Mutations in a minibinder against a ComF family protein

The target is a ComF family protein from Gammaproteobacteria.

Target sequence: MDSVYRITQWIAAALLPPTCLCCGRPGAAGLDLCAGCYRDLPRNRHACHGCAAPVAAGVHLCGHCQTHADHCNAVIAPWRYEAPIDGLIQALKFHGQLPAGQLLGALLARELVQRHPPTVDAIIPMPAHPRRLRERGFNQAAEIARAISAATGIPVRHHWLLRRRHTRPQTGLGRTHRERNLLGAFTAHPAVAGCRLALVDDVVTTGSTSTEAAQALKRAGASDVVTWAVARAALQL

Starting binder sequence: MSEAERFFYTLFFAVGGRLFARIDKAINEAKARAKAKGEPDSDYGKFLQKLKKKLLKDYEIFMQARDAKLN

Here is the predicted structure of the unmutated complex.
């Protein structure tokens, strides 16, 4: 770790003490979150080991992952997409509030270390859509990935997965969901070949984005792909 | 980039989360004042939002370069 960065972090802690982003009380345990708000985080206590969808206690895999066990990507999502986690994600994603991203990254990193996750060679931040990256100026998944890298020593590889550019059909006809899936939304770098990878994102909703990204990495030769996200959202209707 | 510039950006972006929190607070206060008066965002509020966007872009570029060096 860069010694200038470490010294700067000590100075920052002395001059700008942690403050809870949810309630404004002092932060605890080096987090911008107090102990009370930490306790009240909406945990995803009983989650499918394949997709992190909520399941009944004692259930290992949801119905979908039981029938597709060989094709499921392991997803860890310690929290549900509910208050206050949803507000923190929205602050980061739509309002560019970097401190929320740093808090979410620290929370996820601590949970991953406690769970002894699978060994991986690199962390891949979910790439932002180019239009949103231009509008925001940063990738929210990259900030979360950096916190995990700091806690684990696993390198972050920003360019190993990219979003394909949007193109409109030349005929002007809309595309169905199936047709868009066949085109693929991602391009993976050849360097992923033989690597075990952790794909990092802020929220998993249907799982389609993480599945497409993992498939692109596997098609390029990745030996394994797991997904680490802060939150799992309820199924969208 | 000079050594002084590198040190400044390293310091600034190492404390960046808490400094960005202060920028966000100022933006929110400016928006709240305008809303209380039934007015659009002030020129000052718009300036802060534009400044924040530029700083976030520079932050991301700097951090990706730093991540590459740590490998």
């Amino acid at each position: 770790m860069d010694s200038v960065y470490r010294i700067t972090q000590w100075i920052a802690a002395a001059l700008l003490p942690p403050t809870c982003l949810c309630c404004g009380r002092p932060g605890a345990a080096g987090l911008d979150l107090c102990a009370g708000c930490y306790r009240d985080l909406p945990r995803n206590r009983h989650a499918c080991h394949g997709c992190a969808a909520p399941v009944a206690a004692g259930v290992h895999l949801c119905g979908h992952c039981q029938t597709h066990a060989d094709h499921c990507n392991a997803v860890i999502a310690p929290w549900r997409y509910e208050a206050p986690i949803d507000g923190l994600i929205q602050a980061l994603k739509f309002h560019g509030q970097l401190p929320a991203g740093q808090l979410l990254g620290a929370l996820l990193a601590r949970e991953l270390v406690q769970r002894h996750p699978p060994t991986v060679d690199a962390i891949i931040p979910m790439p932002a859509h180019p239009r949103r990256l231009r509008e925001r100026g940063f990738n929210q998944a990259a900030e979360i990935a950096r916190a995990i890298s700091a806690a684990t020593g696993i390198p972050v590889r920003h360019h190993w997965l990219l979003r394909r550019r949007h193109t409109r059909p030349q005929t002007g006809l809309g595309r169905t969901h199936r047709e868009r899936n066949l085109l693929g939304a991602f391009t993976a770098h050849p360097a992923v070949a033989g690597c075990r990878l952790a794909l990092v994102d802020d929220v998993v909703t249907t799982g389609s984005t993480s599945t497409e990204a993992a498939q692109a990495l596997k098609r390029a030769g990745a030996s394994d792909v797991v997904t680490w996200a802060v939150a799992r959202a309820a199924l969208q209707l | 980039m000079s050594e002084a510039e590198r040190f400044f950006y390293t310091l600034f972006f190492a404390v960046g989360g808490r400094l960005f929190a202060r920028i966000d607070k100022a933006i929110n206060e400016a928006k709240a004042r305008a809303k209380a008066k039934g007015e659009p965002d002030s020129d000052y509020g718009k300036f802060l939002q534009k400044l924040k966007k530029k700083l976030l872009k520079d932050y991301e570029i700097f951090m990706q370069a730093r991540d590459a060096k740590l490998n």

All structures and effects described here come from computational prediction, and none has been measured.

The first mutant is T10S/K54E. The binder's T10, in helix 1, only grazes the target's V4, Y5 and T8, while its K54, in helix 2, has no steady contact. The pair is computed to be favorable and becomes the running best. S10 packs against the target's T8 and hydrogen bonds to it, and the binder's F7 and L11 gain packing nearby, though some contacts elsewhere lapse. The smaller serine may let helix 1 settle closer, but a contribution from E54 cannot be excluded.

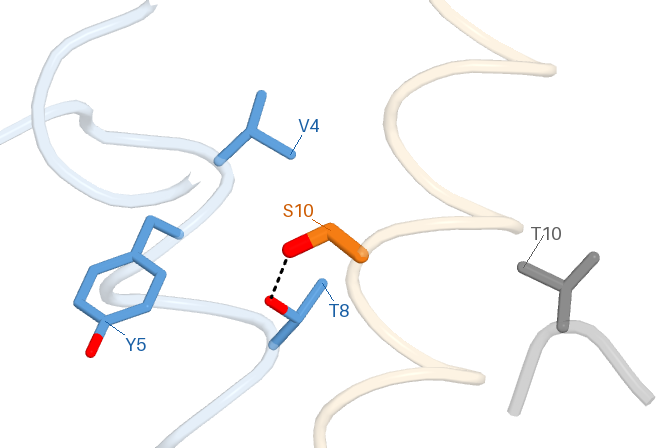
T10S beside the target's V4, Y5 and T8, with the old binder laid onto the new pose, the old side chain gray, the new one orange and target residues blue. Each close-up shows one of several predicted models, with close polar atoms joined by dashes; the description keeps to bonds found in a majority of the models.

In D24A/K52M, the binder gives up an aspartate that packs against the target's Q97 and a lysine that hydrogen bonds to the backbone of the target's H95 and G96. This is computed to be strongly unfavorable, and no reliable binding pose emerges. Methionine has roughly the reach of lysine but lacks its amino group, so the lost backbone bonds are one plausible cause.

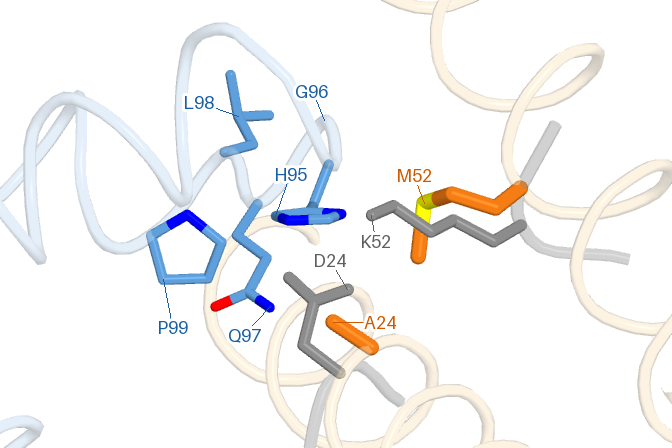
D24A and K52M with the target's H95, G96, Q97, L98 and P99.

A21L/E60L replaces an alanine resting on the target's P99 and a glutamate that forms a salt bridge with the target's R146. The computed effect is unfavorable. The new leucine at 21 reaches the target's own L21 as well as P99, but L60 scarcely meets the target, and the binder's D24, K52 and Y59 lose contacts. The added hydrophobic packing probably fails to repay the missing salt bridge, or itself displaces the neighbors.

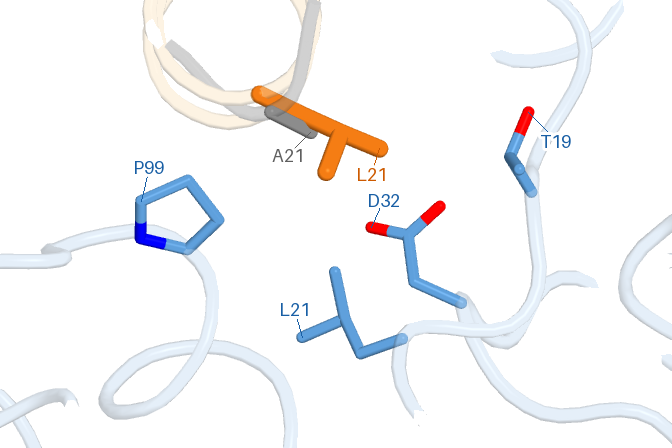
A21L with the target's T19, L21, D32 and P99.

R66E/D67E alters adjacent residues of helix 2. R66 only brushes the target, whereas D67 forms a salt bridge with the target's R146 and a hydrogen bond with its H158. The mutant is computed to be highly unfavorable and cannot be placed with confidence. Glutamate keeps the charge at 67, so its extra length may spoil the geometry, although the charge reversal at 66 could equally be responsible.

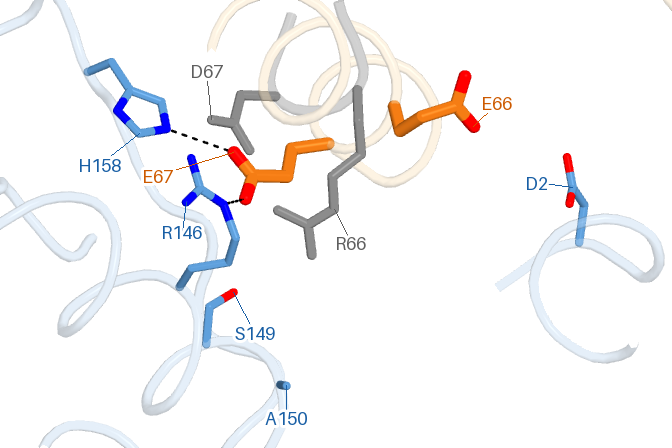
R66E and D67E with the target's R146, S149, A150 and H158.

F13L/D24G changes two residues of helix 1, with F13 lying against the target's Q102, R146 and A147, and D24 against its Q97. A large unfavorable effect is computed, again without a dependable pose. Leucine offers less surface than the aromatic ring, and glycine both deletes a side chain and tends to destabilize a helix. Either could account for the result.

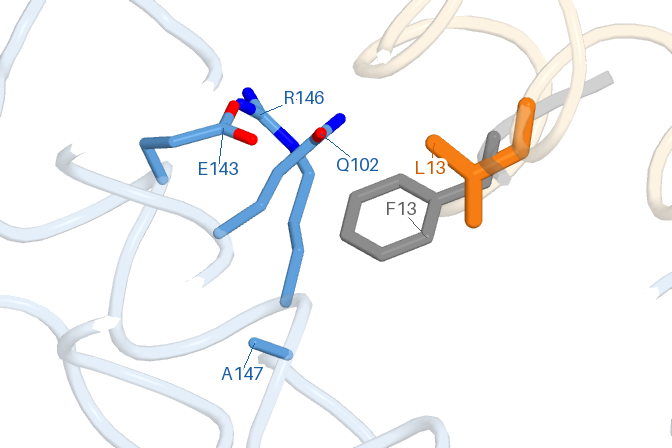
F13L with the target's Q102, E143, R146 and A147.

A21V/K52T puts β-branched residues in place of the alanine on the target's P99 and the lysine bonded to the backbone of its H95 and G96. The combination is computed to be unfavorable, and its pose is uncertain. Threonine is probably too short to reach that backbone, and both new residues suit a helix less well than those they replace.

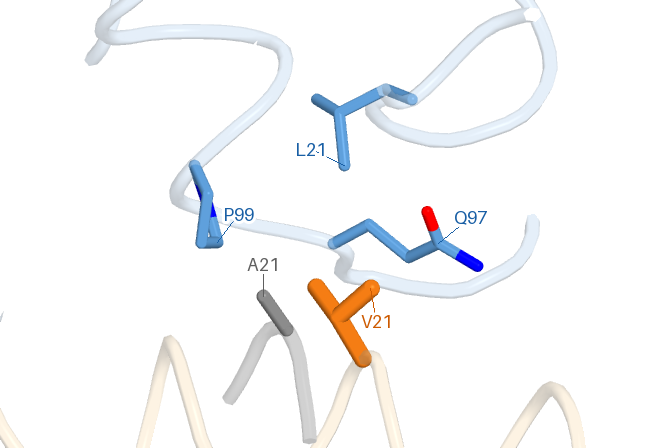
A21V with the target's L21, Q97 and P99.

In helix 2, L56V/Q64D shortens a leucine that packs on the target's L98 and F138 and acidifies a glutamine that barely reaches the target's R146. This mutant is computed to be favorable and is carried forward as the running best. V56 keeps only the L98 contact, while D64 forms a salt bridge with R146, joining the binder's E60 and D67 around that arginine. The added charge pairing is the likelier source of the gain.

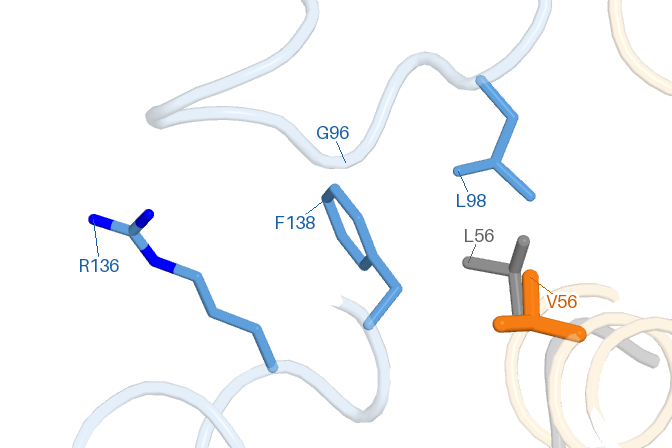
L56V with the target's G96, L98, R136 and F138.

Y59H/D67Q replaces the tyrosine that packs on the target's L98 and E143 and hydrogen bonds to its Q102 and E143, together with the aspartate that engages its R146 and H158. The outcome is computed to be strongly unfavorable, with no trustworthy pose. Glutamine cannot form a salt bridge and histidine has less reach than tyrosine, so helix 2 may lose two anchors at once.

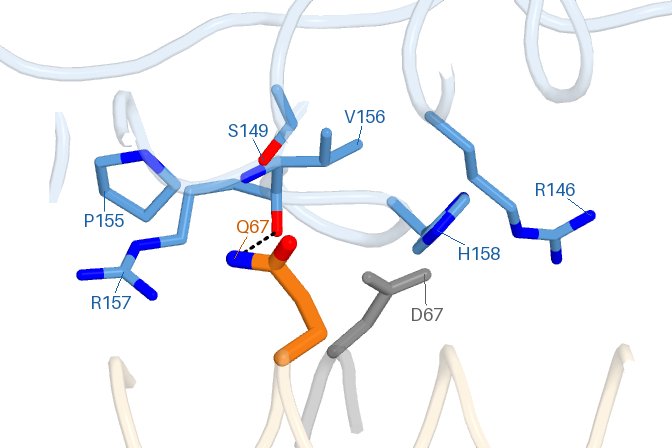
D67Q with the target's R146, S149, P155, V156, R157 and H158.

V56L/K69I restores leucine where valine touches the target's L98, and replaces a helix 2 lysine that has no regular partner on the target. It is computed to be very unfavorable, and the binder finds no well-defined pose. Because earlier designs accommodate L56, suspicion falls on I69, but the contacts offer no explanation.

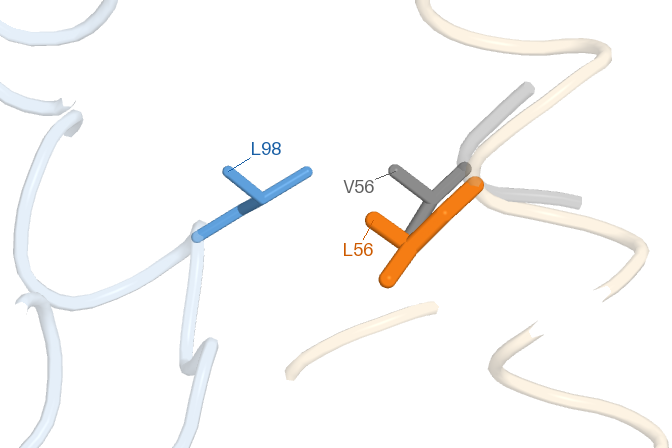
V56L with the target's L98.

A26K/V56L pairs the same reversion, next to the target's L98, with a mutation of a helix 1 alanine that makes no steady contact. The effect is computed to be about neutral, and the running best stands. L56 packs on L98 as valine does, and K26 finds no partner. Position 56 seems to accept either aliphatic residue, which further implicates I69 in the preceding mutant.

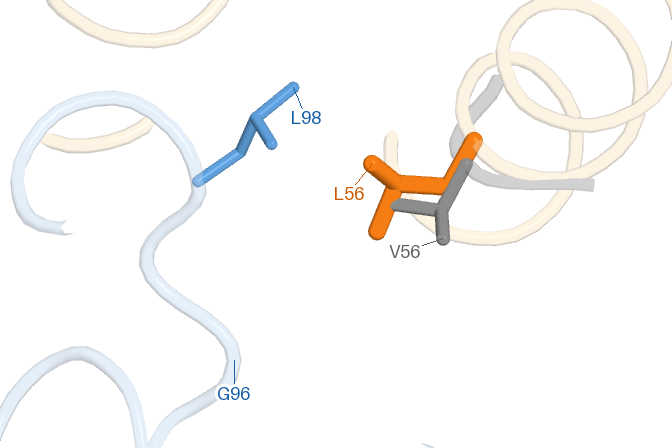
V56L with the target's G96 and L98.

F7Q/R18F acts on helix 1, where F7 packs against the target's T8 and I11. R18 lies on the target's L16 and P18, hydrogen bonds to its G30 backbone and forms a salt bridge with its D32. The pair is computed to be highly unfavorable and yields no credible pose. A polar residue on a largely hydrophobic patch and an uncharged ring near an aspartate are both plausible mismatches.

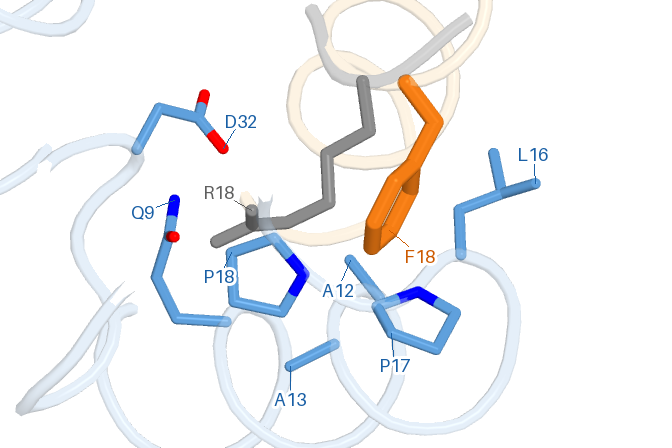
R18F with the target's A12, L16, P17, P18 and D32.

K31I/V56L combines the reversion beside the target's L98 with replacement of a helix 1 lysine that has no lasting contact with the target. This is computed to be strongly favorable, and it becomes the running best. L56 again packs on L98, and I31 makes no steady contact. Helix 1 shifts its contacts, with F7 meeting the target's I7, V15 its L15 and G17 its Q102, while S10 loses its hydrogen bond. Since V56L brings no gain alongside A26K, I31 may be acting indirectly through the binder's fold, though the contacts do not establish this.

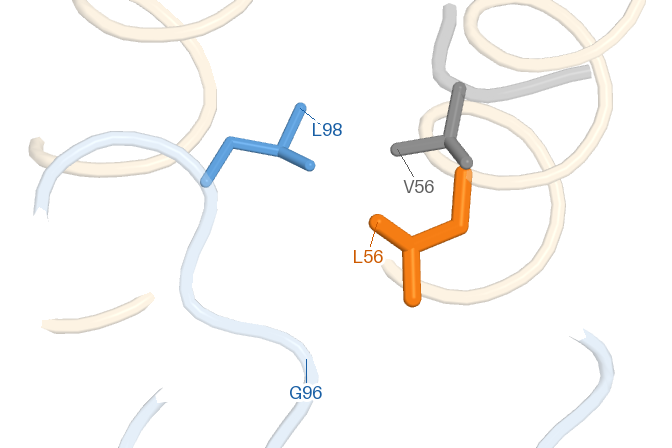
V56L with the target's G96 and L98.

In R18N/A21E, the outgoing arginine packs on the target's A12, L16 and P18, bonds to the L16 backbone and pairs with D32. The outgoing alanine sits on the target's L98 and P99. The mutant is computed to be very unfavorable. N18 hardly reaches the target, and E21, though still packed, lies close to D32. Trading attraction to that aspartate for repulsion, while shedding packing, probably explains the loss.

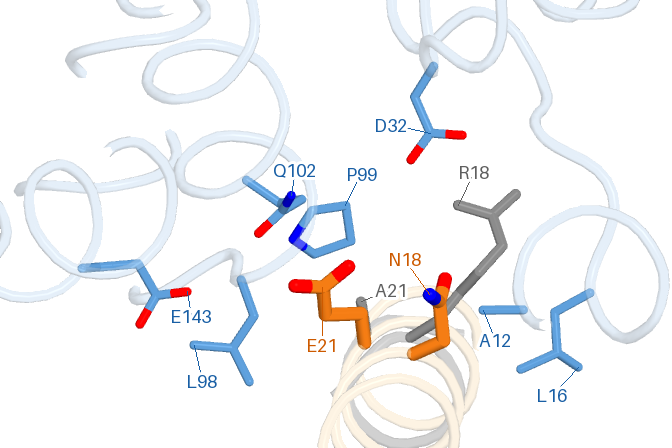
R18N and A21E with the target's A12, L16, D32, L98 and P99.

V15I/R18K makes conservative substitutions at the same arginine and at a valine that packs on the target's A12 and L15. Essentially no change is computed, and neither mutation is kept. I15 preserves the valine's contacts, while K18 retains only packing on A12. The salt bridge to the target's D32 therefore appears dispensable here, and a long, positive side chain may be enough, unless I15 is masking a loss.

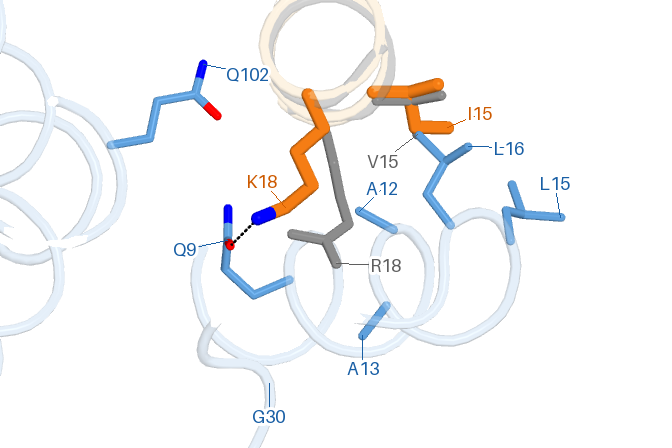
V15I and R18K with the target's A12, L15, L16 and G30.

Y59H/D67F revisits the tyrosine on the target's L98 and E143 and the aspartate bonded to its R146 and H158. The computed effect is strongly unfavorable. H59 keeps the L98 contact and the hydrogen bond to E143, whereas F67 abandons both polar partners and packs on the target's I154 and P155. This suggests that hydrophobic contact is a poor substitute for the aspartate's interactions, although H59 is never tested without a mutation at 67.

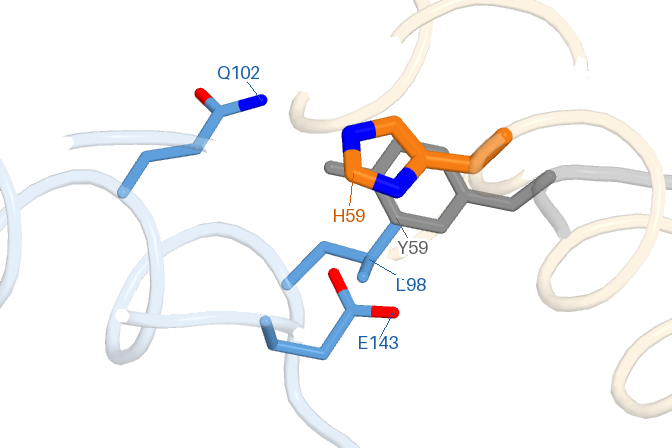
Y59H with the target's L98, Q102 and E143.

F20K/A21V replaces a phenylalanine that only skims the target's L98 and the alanine packed on its L98 and P99. It is computed to be highly unfavorable. K20 makes no steady contact, and V21 additionally touches the target's Q102, while the binder's G17 loses its backbone hydrogen bond to that residue. Valine may crowd the site, or F20 may help hold the binder's helices together.

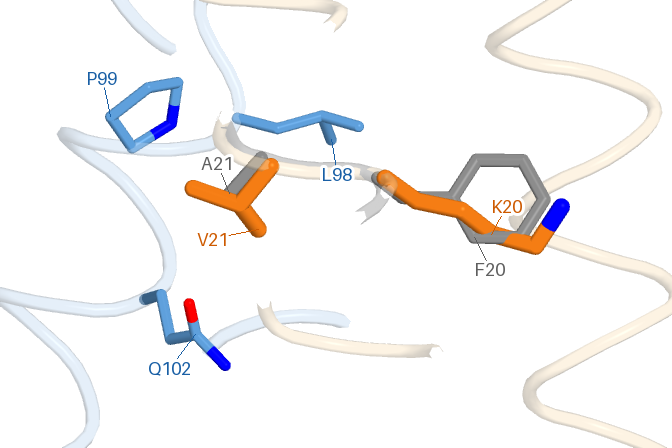
F20K and A21V with the target's L98, P99 and Q102.

L19V/N71Q changes a helix 1 leucine that grazes the target's L16 and the terminal asparagine, which packs on the target's P155 and V156 and bonds to the V156 backbone. The pair is computed to be roughly neutral, leaving the running best in place. V19 remains marginal, and Q71 keeps the backbone bond while adding one to the target's S149. The flexible chain end can probably accommodate either amide.

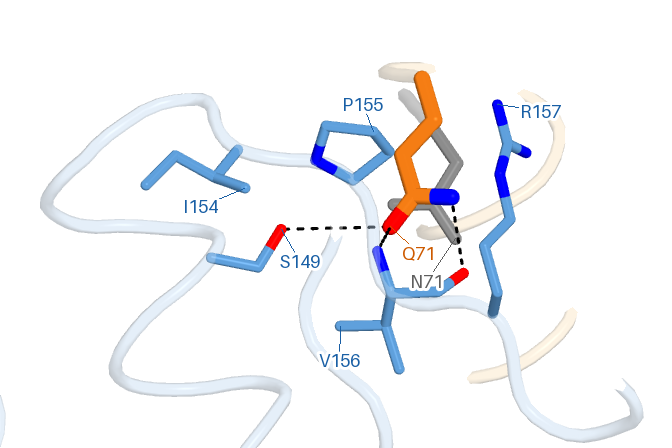
N71Q with the target's S149, P155, V156 and R157.

F7W/D24S enlarges the ring on the target's I7 and T8 and shortens the aspartate that now packs on the target's L98 and P99 and bonds to the L98 backbone. The result is computed to be unfavorable. W7 extends to the target's V4, but S24 retains only packing on L98, and the binder's K52 loses its bond to the target's G96. A weaker hold on this stretch of backbone probably outweighs any benefit from the larger ring.

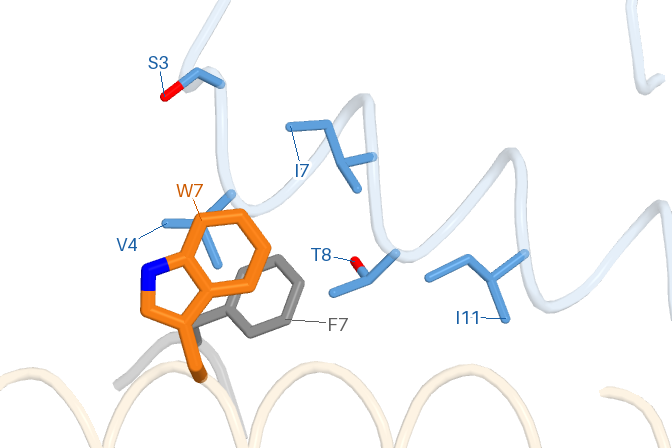
F7W with the target's V4, I7, T8 and I11.

The best design overall comes from the K31I/V56L mutant. It differs from the start by T10S/K31I/K54E/Q64D, with position 56 back to leucine. Its interface is predicted with confidence and is computed to be far more favorable than the starting one.

Final binder sequence: MSEAERFFYSLFFAVGGRLFARIDKAINEAIARAKAKGEPDSDYGKFLQKLKKELLKDYEIFMDARDAKLN

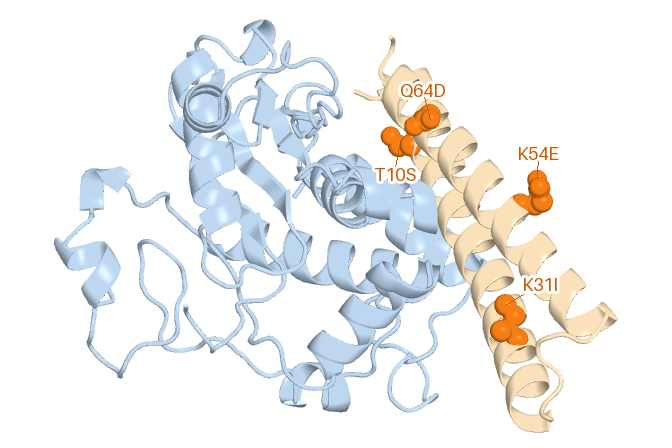
The final complex, with the target pale blue, the binder pale orange and the side chains that differ from the start as orange spheres.

The predictions favor a binder whose first helix lays hydrophobic side chains, F7, L11 and V15, along the target's I7 to L15, followed by a long, basic residue at 18 near the target's L16 and D32. Around the target's H95 to P99, they favor a small alanine at 21, aspartate at 24 and lysine at 52 for backbone hydrogen bonds, and leucine or valine at 56. On the second helix they favor Y59 against the target's L98 and E143, and acidic residues at 60, 64 and 67 around its R146, with D67 also reaching its H158.

The predictions disfavor removing those acids, enlarging residue 21, placing negative charge near the target's D32, and shortening the side chains that bond to its backbone. Positions with little or no contact can matter too, as the mutants containing K31I, K69I and F20K suggest. Because every mutant carries two mutations, each preference for a single position remains an inference.